# Fitting a helical minibinder to a Brassica B-box protein

A binder at this site had to cover exposed hydrophobic side chains while accommodating the acidic residues and small polar groups beside them. Burying nonpolar surface is generally favorable, but burying a charge or hydroxyl without a partner is costly. The target was a B box-type domain-containing protein from Brassica, and the binder was a 76-residue minibinder. All structures, and all gains, losses and neutral effects described here, were computed rather than measured.

Target sequence: MAKICHRCTSTTAVIHCVTETQNFCLTCDYLRHCECDAAGHIRYQICDECMINPALLLCSDHMIDLCQSCYSRHYNCVASGHHIQIINRFPQQQQKL

Starting binder: NKIERYAKRHYKFAMQDDKKGIKKLAKKMSLKELFKVRKMLGEYYVKAKLPGKKRSKLLFLIRMLRRLIINRMNQQ

Folding the sequences together gives this model.
Amino acid sequence: MAKICHRCTSTTAVIHCVTETQNFCLTCDYLRHCECDAAGHIRYQICDECMINPALLLCSDHMIDLCQSCYSRHYNCVASGHHIQIINRFPQQQQKL
Amino acid sequence: NKIERYAKRHYKFAMQDDKKGIKKLAKKMSLKELFKVRKMLGEYYVKAKLPGKKRSKLLFLIRMLRRLIINRMNQQ
């Protein structure tokens, strides 16, 4: 079951803000976290499979973002020769001076 | 109706498995346009009850646009 964005209440949430303990769709995450008071918040992408844990891995062939546990259960992606990438970036766009 | 035209073009590229076409078109679009197109495609995904193959390709597109948007946000 997909979680719903806290802010718009109409779109599937894909980002969790740890600082605010809220789930956001991509648009609302952008709008919220462009504001000065929210720019430094800790956020992560939500795993596409379990919808609970932080996504840490990307399967490029399916374009699916998975937590470690769900990745371990998706060995068919690896067996099929799919490209797996580590997701180590969530916007921390605080490149100061 | 520019948003609908972009959404139809992305959809067509996705059905053809044309990842390069998706990336090229996305580069021509603003963040706001990308958000609107992705939202429109997501609504279609939920509503249209597509057959499994088309459903998988549309989901791929929606997730690829998510990745492209996040990458764009990281560059700001």

In the starting model, F35 on binder helix 3 lay against target L26, T27 and Y30. On helix 4, F60 and M64 met target M63, while R63, R66 and R67 formed salt bridges in the acidic patch of target D48 and D65. Each trial mutated the incumbent, the best design so far, and was compared with it.

## Contacts along helices 3 and 4

Trial 1 combined V to M at position 46, R to Q at position 67 and N to R at position 74, for a predicted gain. On helix 4, R67 had hydrogen-bonded to target Q45 and paired with D65, whereas Q67 rested against target L58. N74 had touched target P91; the longer R74 hydrogen-bonded to the backbone of N88 and met F90. Position 46, on helix 3, made no persistent contact before or after. No single mutation could be credited, and all three entered the incumbent.

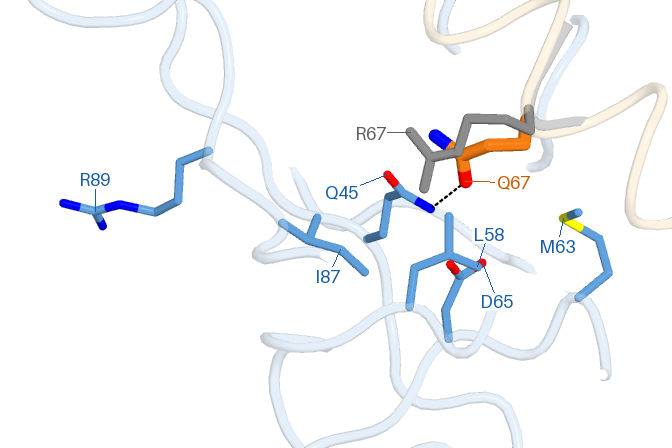
R to Q at position 67, with the old side chain in gray, the new one in orange and target residues including Q45, L58 and D65 in blue. These views use one predicted model apiece and draw its polar contacts as dashes; the text follows the consensus of the predictions, so the two can differ.

In trial 2, R to Q at position 38 was predicted to be beneficial and was carried forward. R38 had lain against target L26, which Q38 only grazed. Elsewhere on helix 3, K39 gained contact with target C8 and T27, and E43 hydrogen-bonded to S10. Binder L31, I70 and R74 lost touch with target Y30, Q45 and F90, respectively. Removing a long, charged side chain beside the leucine may have let helix 3 settle toward the target's S10 loop.

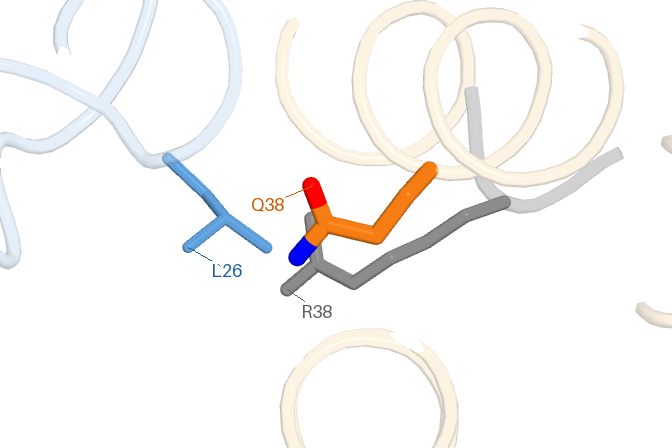
R to Q at position 38, beside target L26.

Trial 3, F to Y at position 60, was predicted to be neutral, so F60 stayed. Both rings lay against target H62 and M63, and tyrosine added a hydrogen bond to the backbone of D61. That bond may only have replaced one to water.

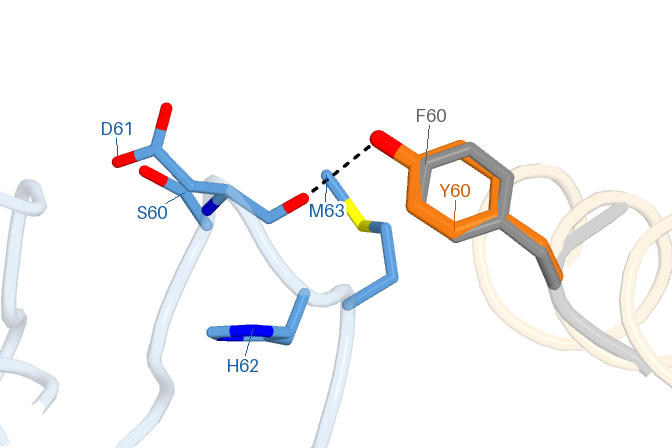
F to Y at position 60, with target D61, H62 and M63.

Trial 4 introduced F to S at position 35, K to R at position 39 and I to V at position 70, giving a large predicted loss. F35 had covered target L26, T27 and Y30, but serine scarcely reached T27. R39 kept the contact with target C8 and lost T27. V70 still met target L26 but exchanged F90 and P91 for R89. Uncovering the hydrophobic patch under F35 was a plausible cause, although that mutation was not isolated.

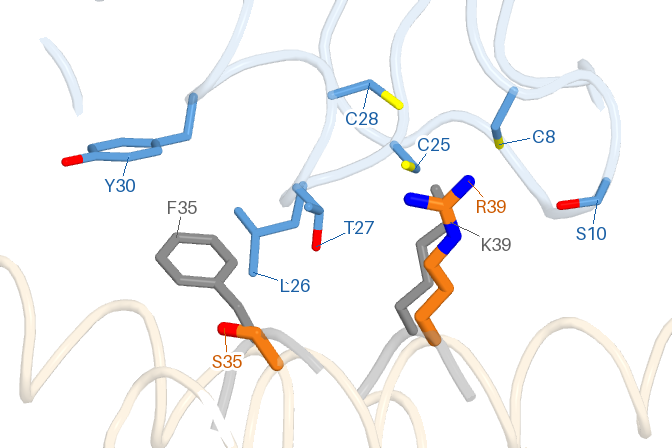
K to R at position 39 and F to S at position 35, with target C8, L26, T27 and Y30.

Trial 5 tested I to V at position 70 alone, with no predicted change, and I70 was retained. Isoleucine had reached target L26, F90 and P91, while the shorter valine only brushed L26. This tolerance suggested that the preceding loss involved position 35, position 39 or both.

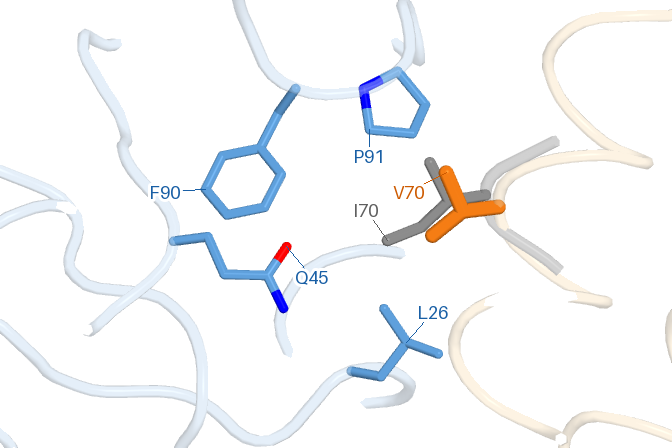
I to V at position 70, near target L26, F90 and P91.

## Helix 3 and the surface from C8 to Y30

E to P at position 43 produced a predicted loss in trial 6. E43 had touched and hydrogen-bonded to target S10, whereas proline made no lasting contact. K39 also left target C8 and T27, and the L31, I70 and R74 contacts lost in trial 2 returned. Proline has neither a side-chain acceptor nor a backbone NH, so it may have both removed an anchor and disturbed the helix.

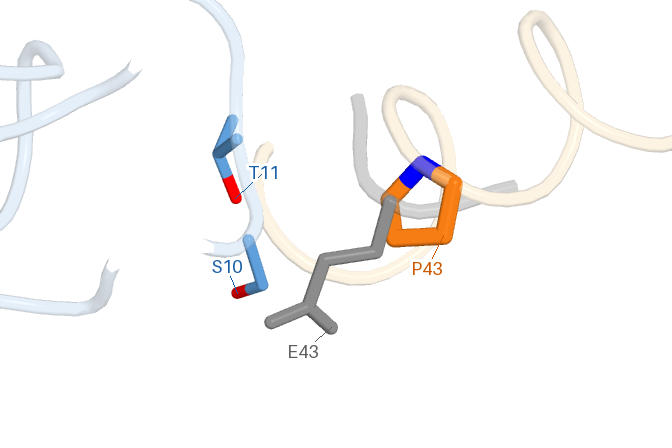
E to P at position 43, beside target S10 and T11.

Trial 7 combined F to Y at position 35, K to Y at position 39 and, on helix 4, R to Y at position 63, and was predicted to be strongly deleterious. The variant could not be placed reliably on the target, so its contacts were unknown. The original residues had covered the target's L26 patch, reached C8 and paired with D48, respectively. Crowding or the lost charge pair could have contributed.

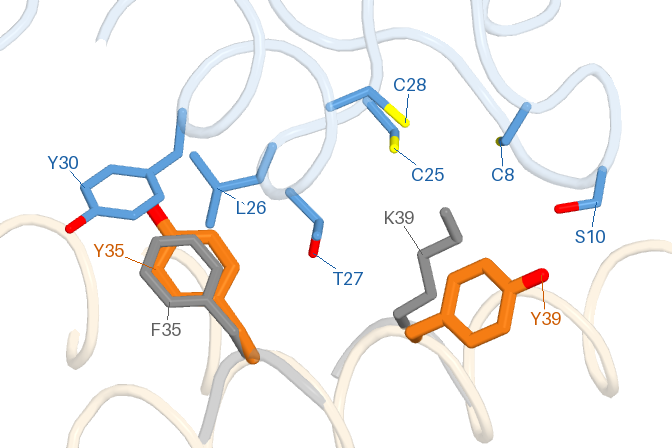
F to Y at position 35 and K to Y at position 39, overlaid on the incumbent's pose near target C8, L26, T27 and Y30.

In trial 8, M to A at position 46 was predicted to be deleterious. In the incumbent established by trial 2, M46 lay against target T11. Alanine made only glancing contact with S10 and was probably too short to cover the threonine.

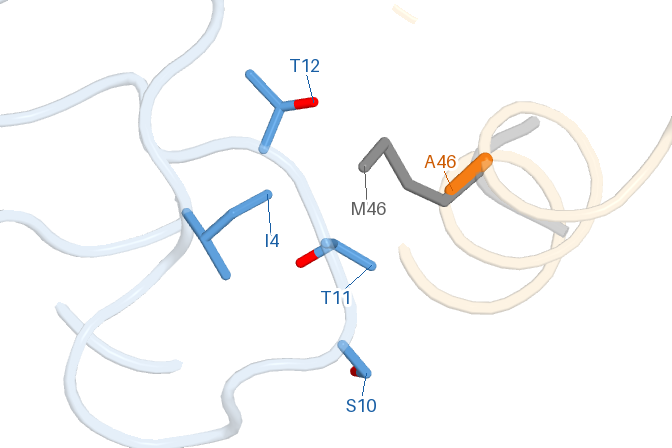
M to A at position 46, with target S10, T11 and T12.

Trial 9, G to Q at position 42, also gave a predicted loss. The glycine backbone had hydrogen-bonded to target T11, and glutamine replaced that bond with side-chain contact. K39 lost target T27, and E43 sat less closely against S10. The long side chain may have held the helix away from the loop.

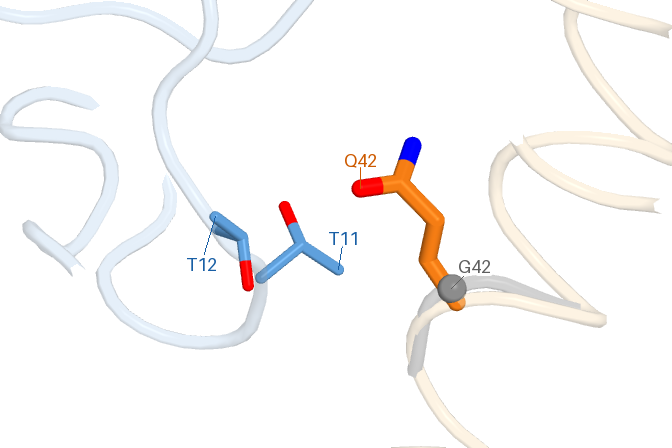
G to Q at position 42, beside target T11 and T12.

A predicted loss followed M to E at position 46 in trial 10. Glutamate hydrogen-bonded to target T12 but gave up methionine's contact with T11. Together with the alanine result, this suggested that nonpolar reach toward T11 mattered more than a new polar bond. None of the mutations from trials 6 to 10 was kept.

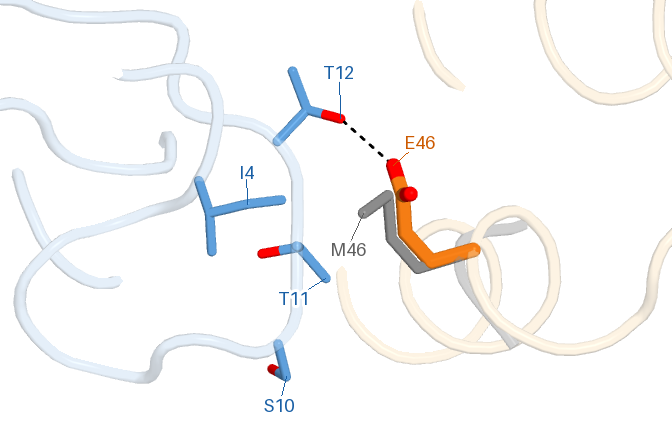
M to E at position 46, near target T11 and T12.

In trial 11, K to H at position 39 brought a predicted gain and entered the incumbent. Lysine had touched target C8 and T27. Histidine touched only T27, but the backbone of binder F35 now hydrogen-bonded to that threonine. The compact ring may have seated the helix more favorably.

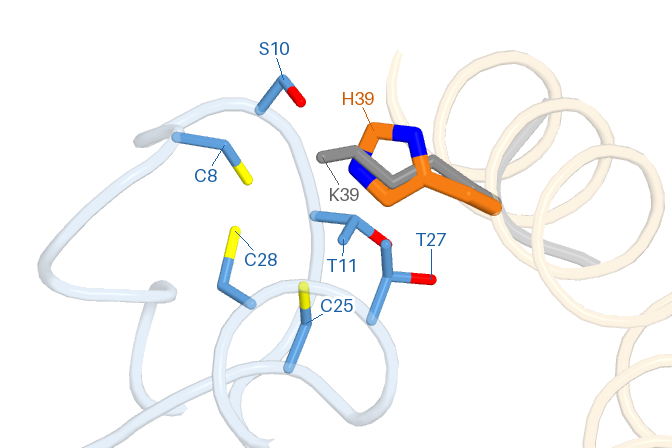
K to H at position 39, with target C8 and T27.

Trial 12, H to N at position 39, caused a large predicted loss and was discarded. Asparagine kept the contact with target T27 and added a hydrogen bond to it. However, the backbone bonds from F35 to target T27 and from G42 to T11 disappeared, as did the M46 contact with T11. The local bond apparently came at the expense of the fit along the helix.

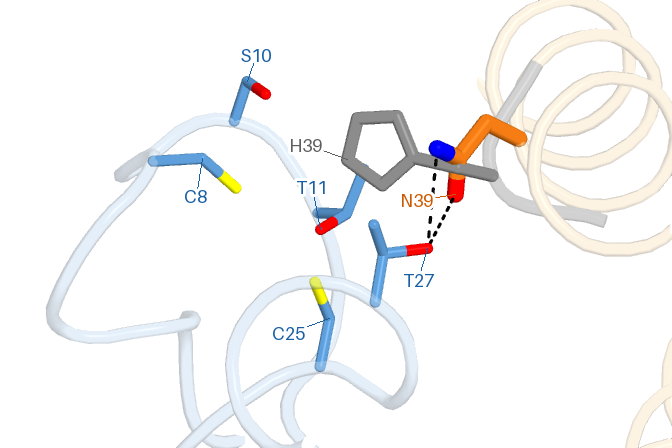
H to N at position 39, near target T11 and T27.

## The acidic patch and the threonine contacts

R to F at position 63 was predicted to be strongly deleterious in trial 13, and arginine stayed. Phenylalanine still touched target D48 and M63 and also reached I64, but it could not form arginine's salt bridge with D48. Binder R66 lost target V14 as well. An uncharged ring was probably a poor neighbor for the carboxylate.

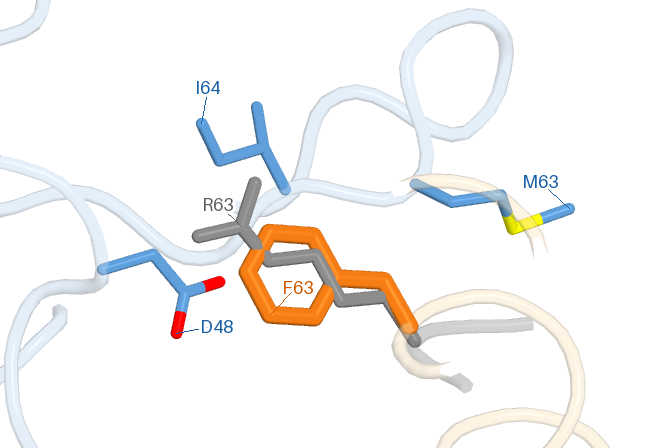
R to F at position 63, with target D48, M63 and I64.

Trial 14, G to A at position 42, was neutral in the prediction, leaving glycine in place. Side-chain contact with target T11 replaced the backbone hydrogen bond. H39 gained target C8 and E43 gained T11, while M46 lost T11. A methyl group therefore seemed to fit where glutamine had not, and the backbone bond appeared replaceable.

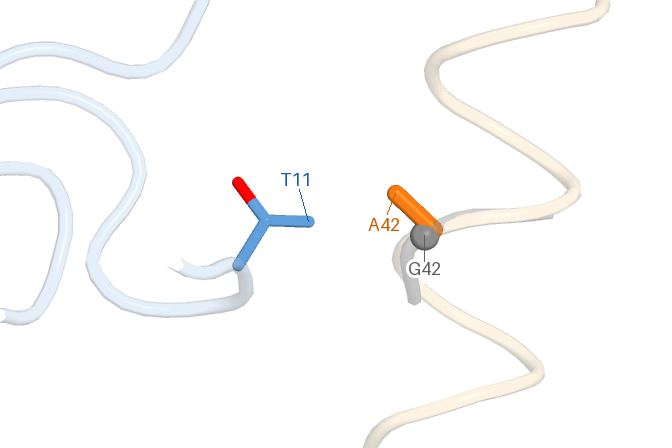
G to A at position 42, beside target T11.

H to M at position 39 gave a large predicted loss in trial 15 and was not adopted. Methionine kept target T27 and added C8, while G42 lost its bond to target T11 and I70 left P91. Since similar contacts had been lost harmlessly in trials 5 and 14, these changes did not explain the size of the effect.

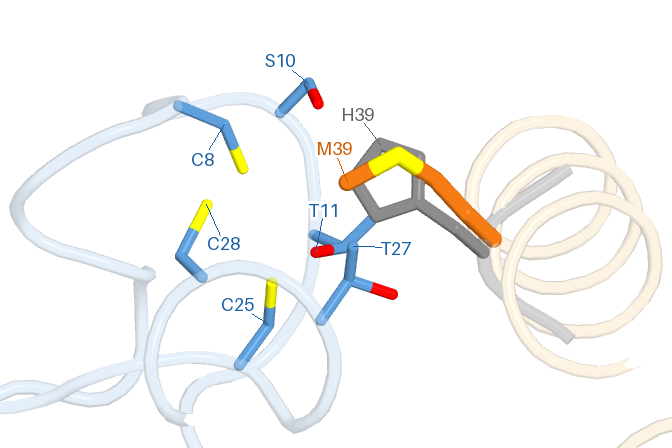
H to M at position 39, with target C8, T11 and T27.

In trial 16, R to W at position 66 was predicted to be strongly deleterious, and the incumbent stood. R66 had lain against target V14 and L26 while pairing with D48 and D65. No dependable arrangement of the complex emerged with tryptophan. Its bulky, uncharged ring probably could not replace a flexible side chain that served both nonpolar and acidic neighbors.

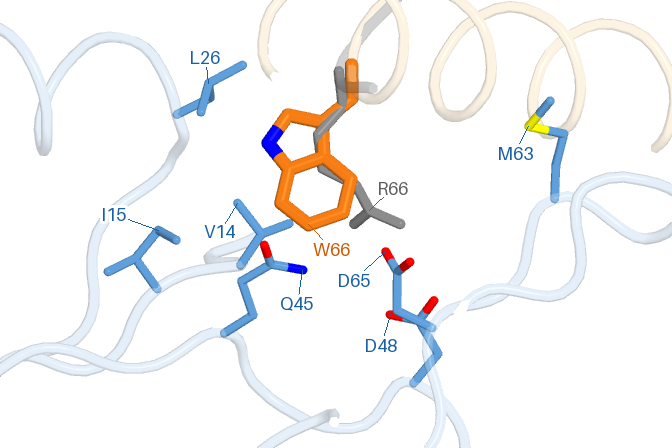
R to W at position 66, among target V14, L26, D48 and D65.

## The resulting interface

The best design was the incumbent from trial 11, carrying Q38, H39, M46, Q67 and R74. It showed a large predicted gain over the start, and its interface was modelled with confidence.

Final binder: NKIERYAKRHYKFAMQDDKKGIKKLAKKMSLKELFKVQHMLGEYYMKAKLPGKKRSKLLFLIRMLRQLIINRMRQQ

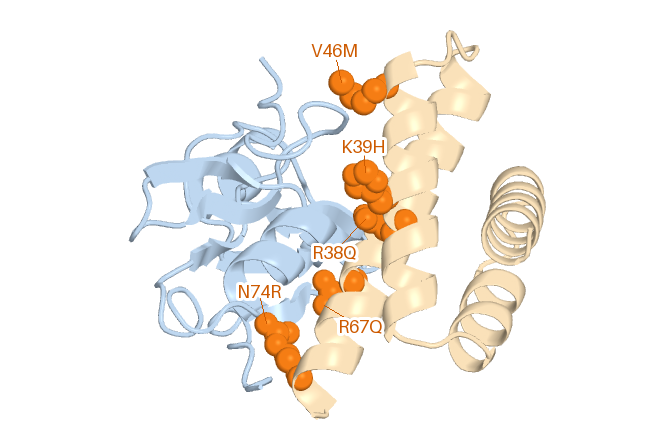
The final complex, with the target in pale blue, the binder in pale orange and side chains that differ from the start as orange spheres.

On helix 4, the predictions favored arginine at positions 63 and 66, facing the target's D48 and D65 patch, and disfavored the aromatic replacements tried there. They accepted F or Y at position 60 and I or V at position 70. Q67 and R74 were supported only as part of a combined change.

On helix 3, they favored glutamine over arginine at position 38, histidine at 39 against target T27, a small residue at 42, glutamate at 43 for target S10 and methionine at 46 against T11. F35 covered target L26, T27 and Y30 and appeared worth preserving, although it was never mutated alone. The choices to avoid were asparagine or methionine at 39, a long side chain at 42, proline at 43, and alanine or glutamate at 46. Overall, the predictions favored charge pairing at the acidic patch and a close fit along helix 3, and an extra side-chain hydrogen bond was not enough by itself.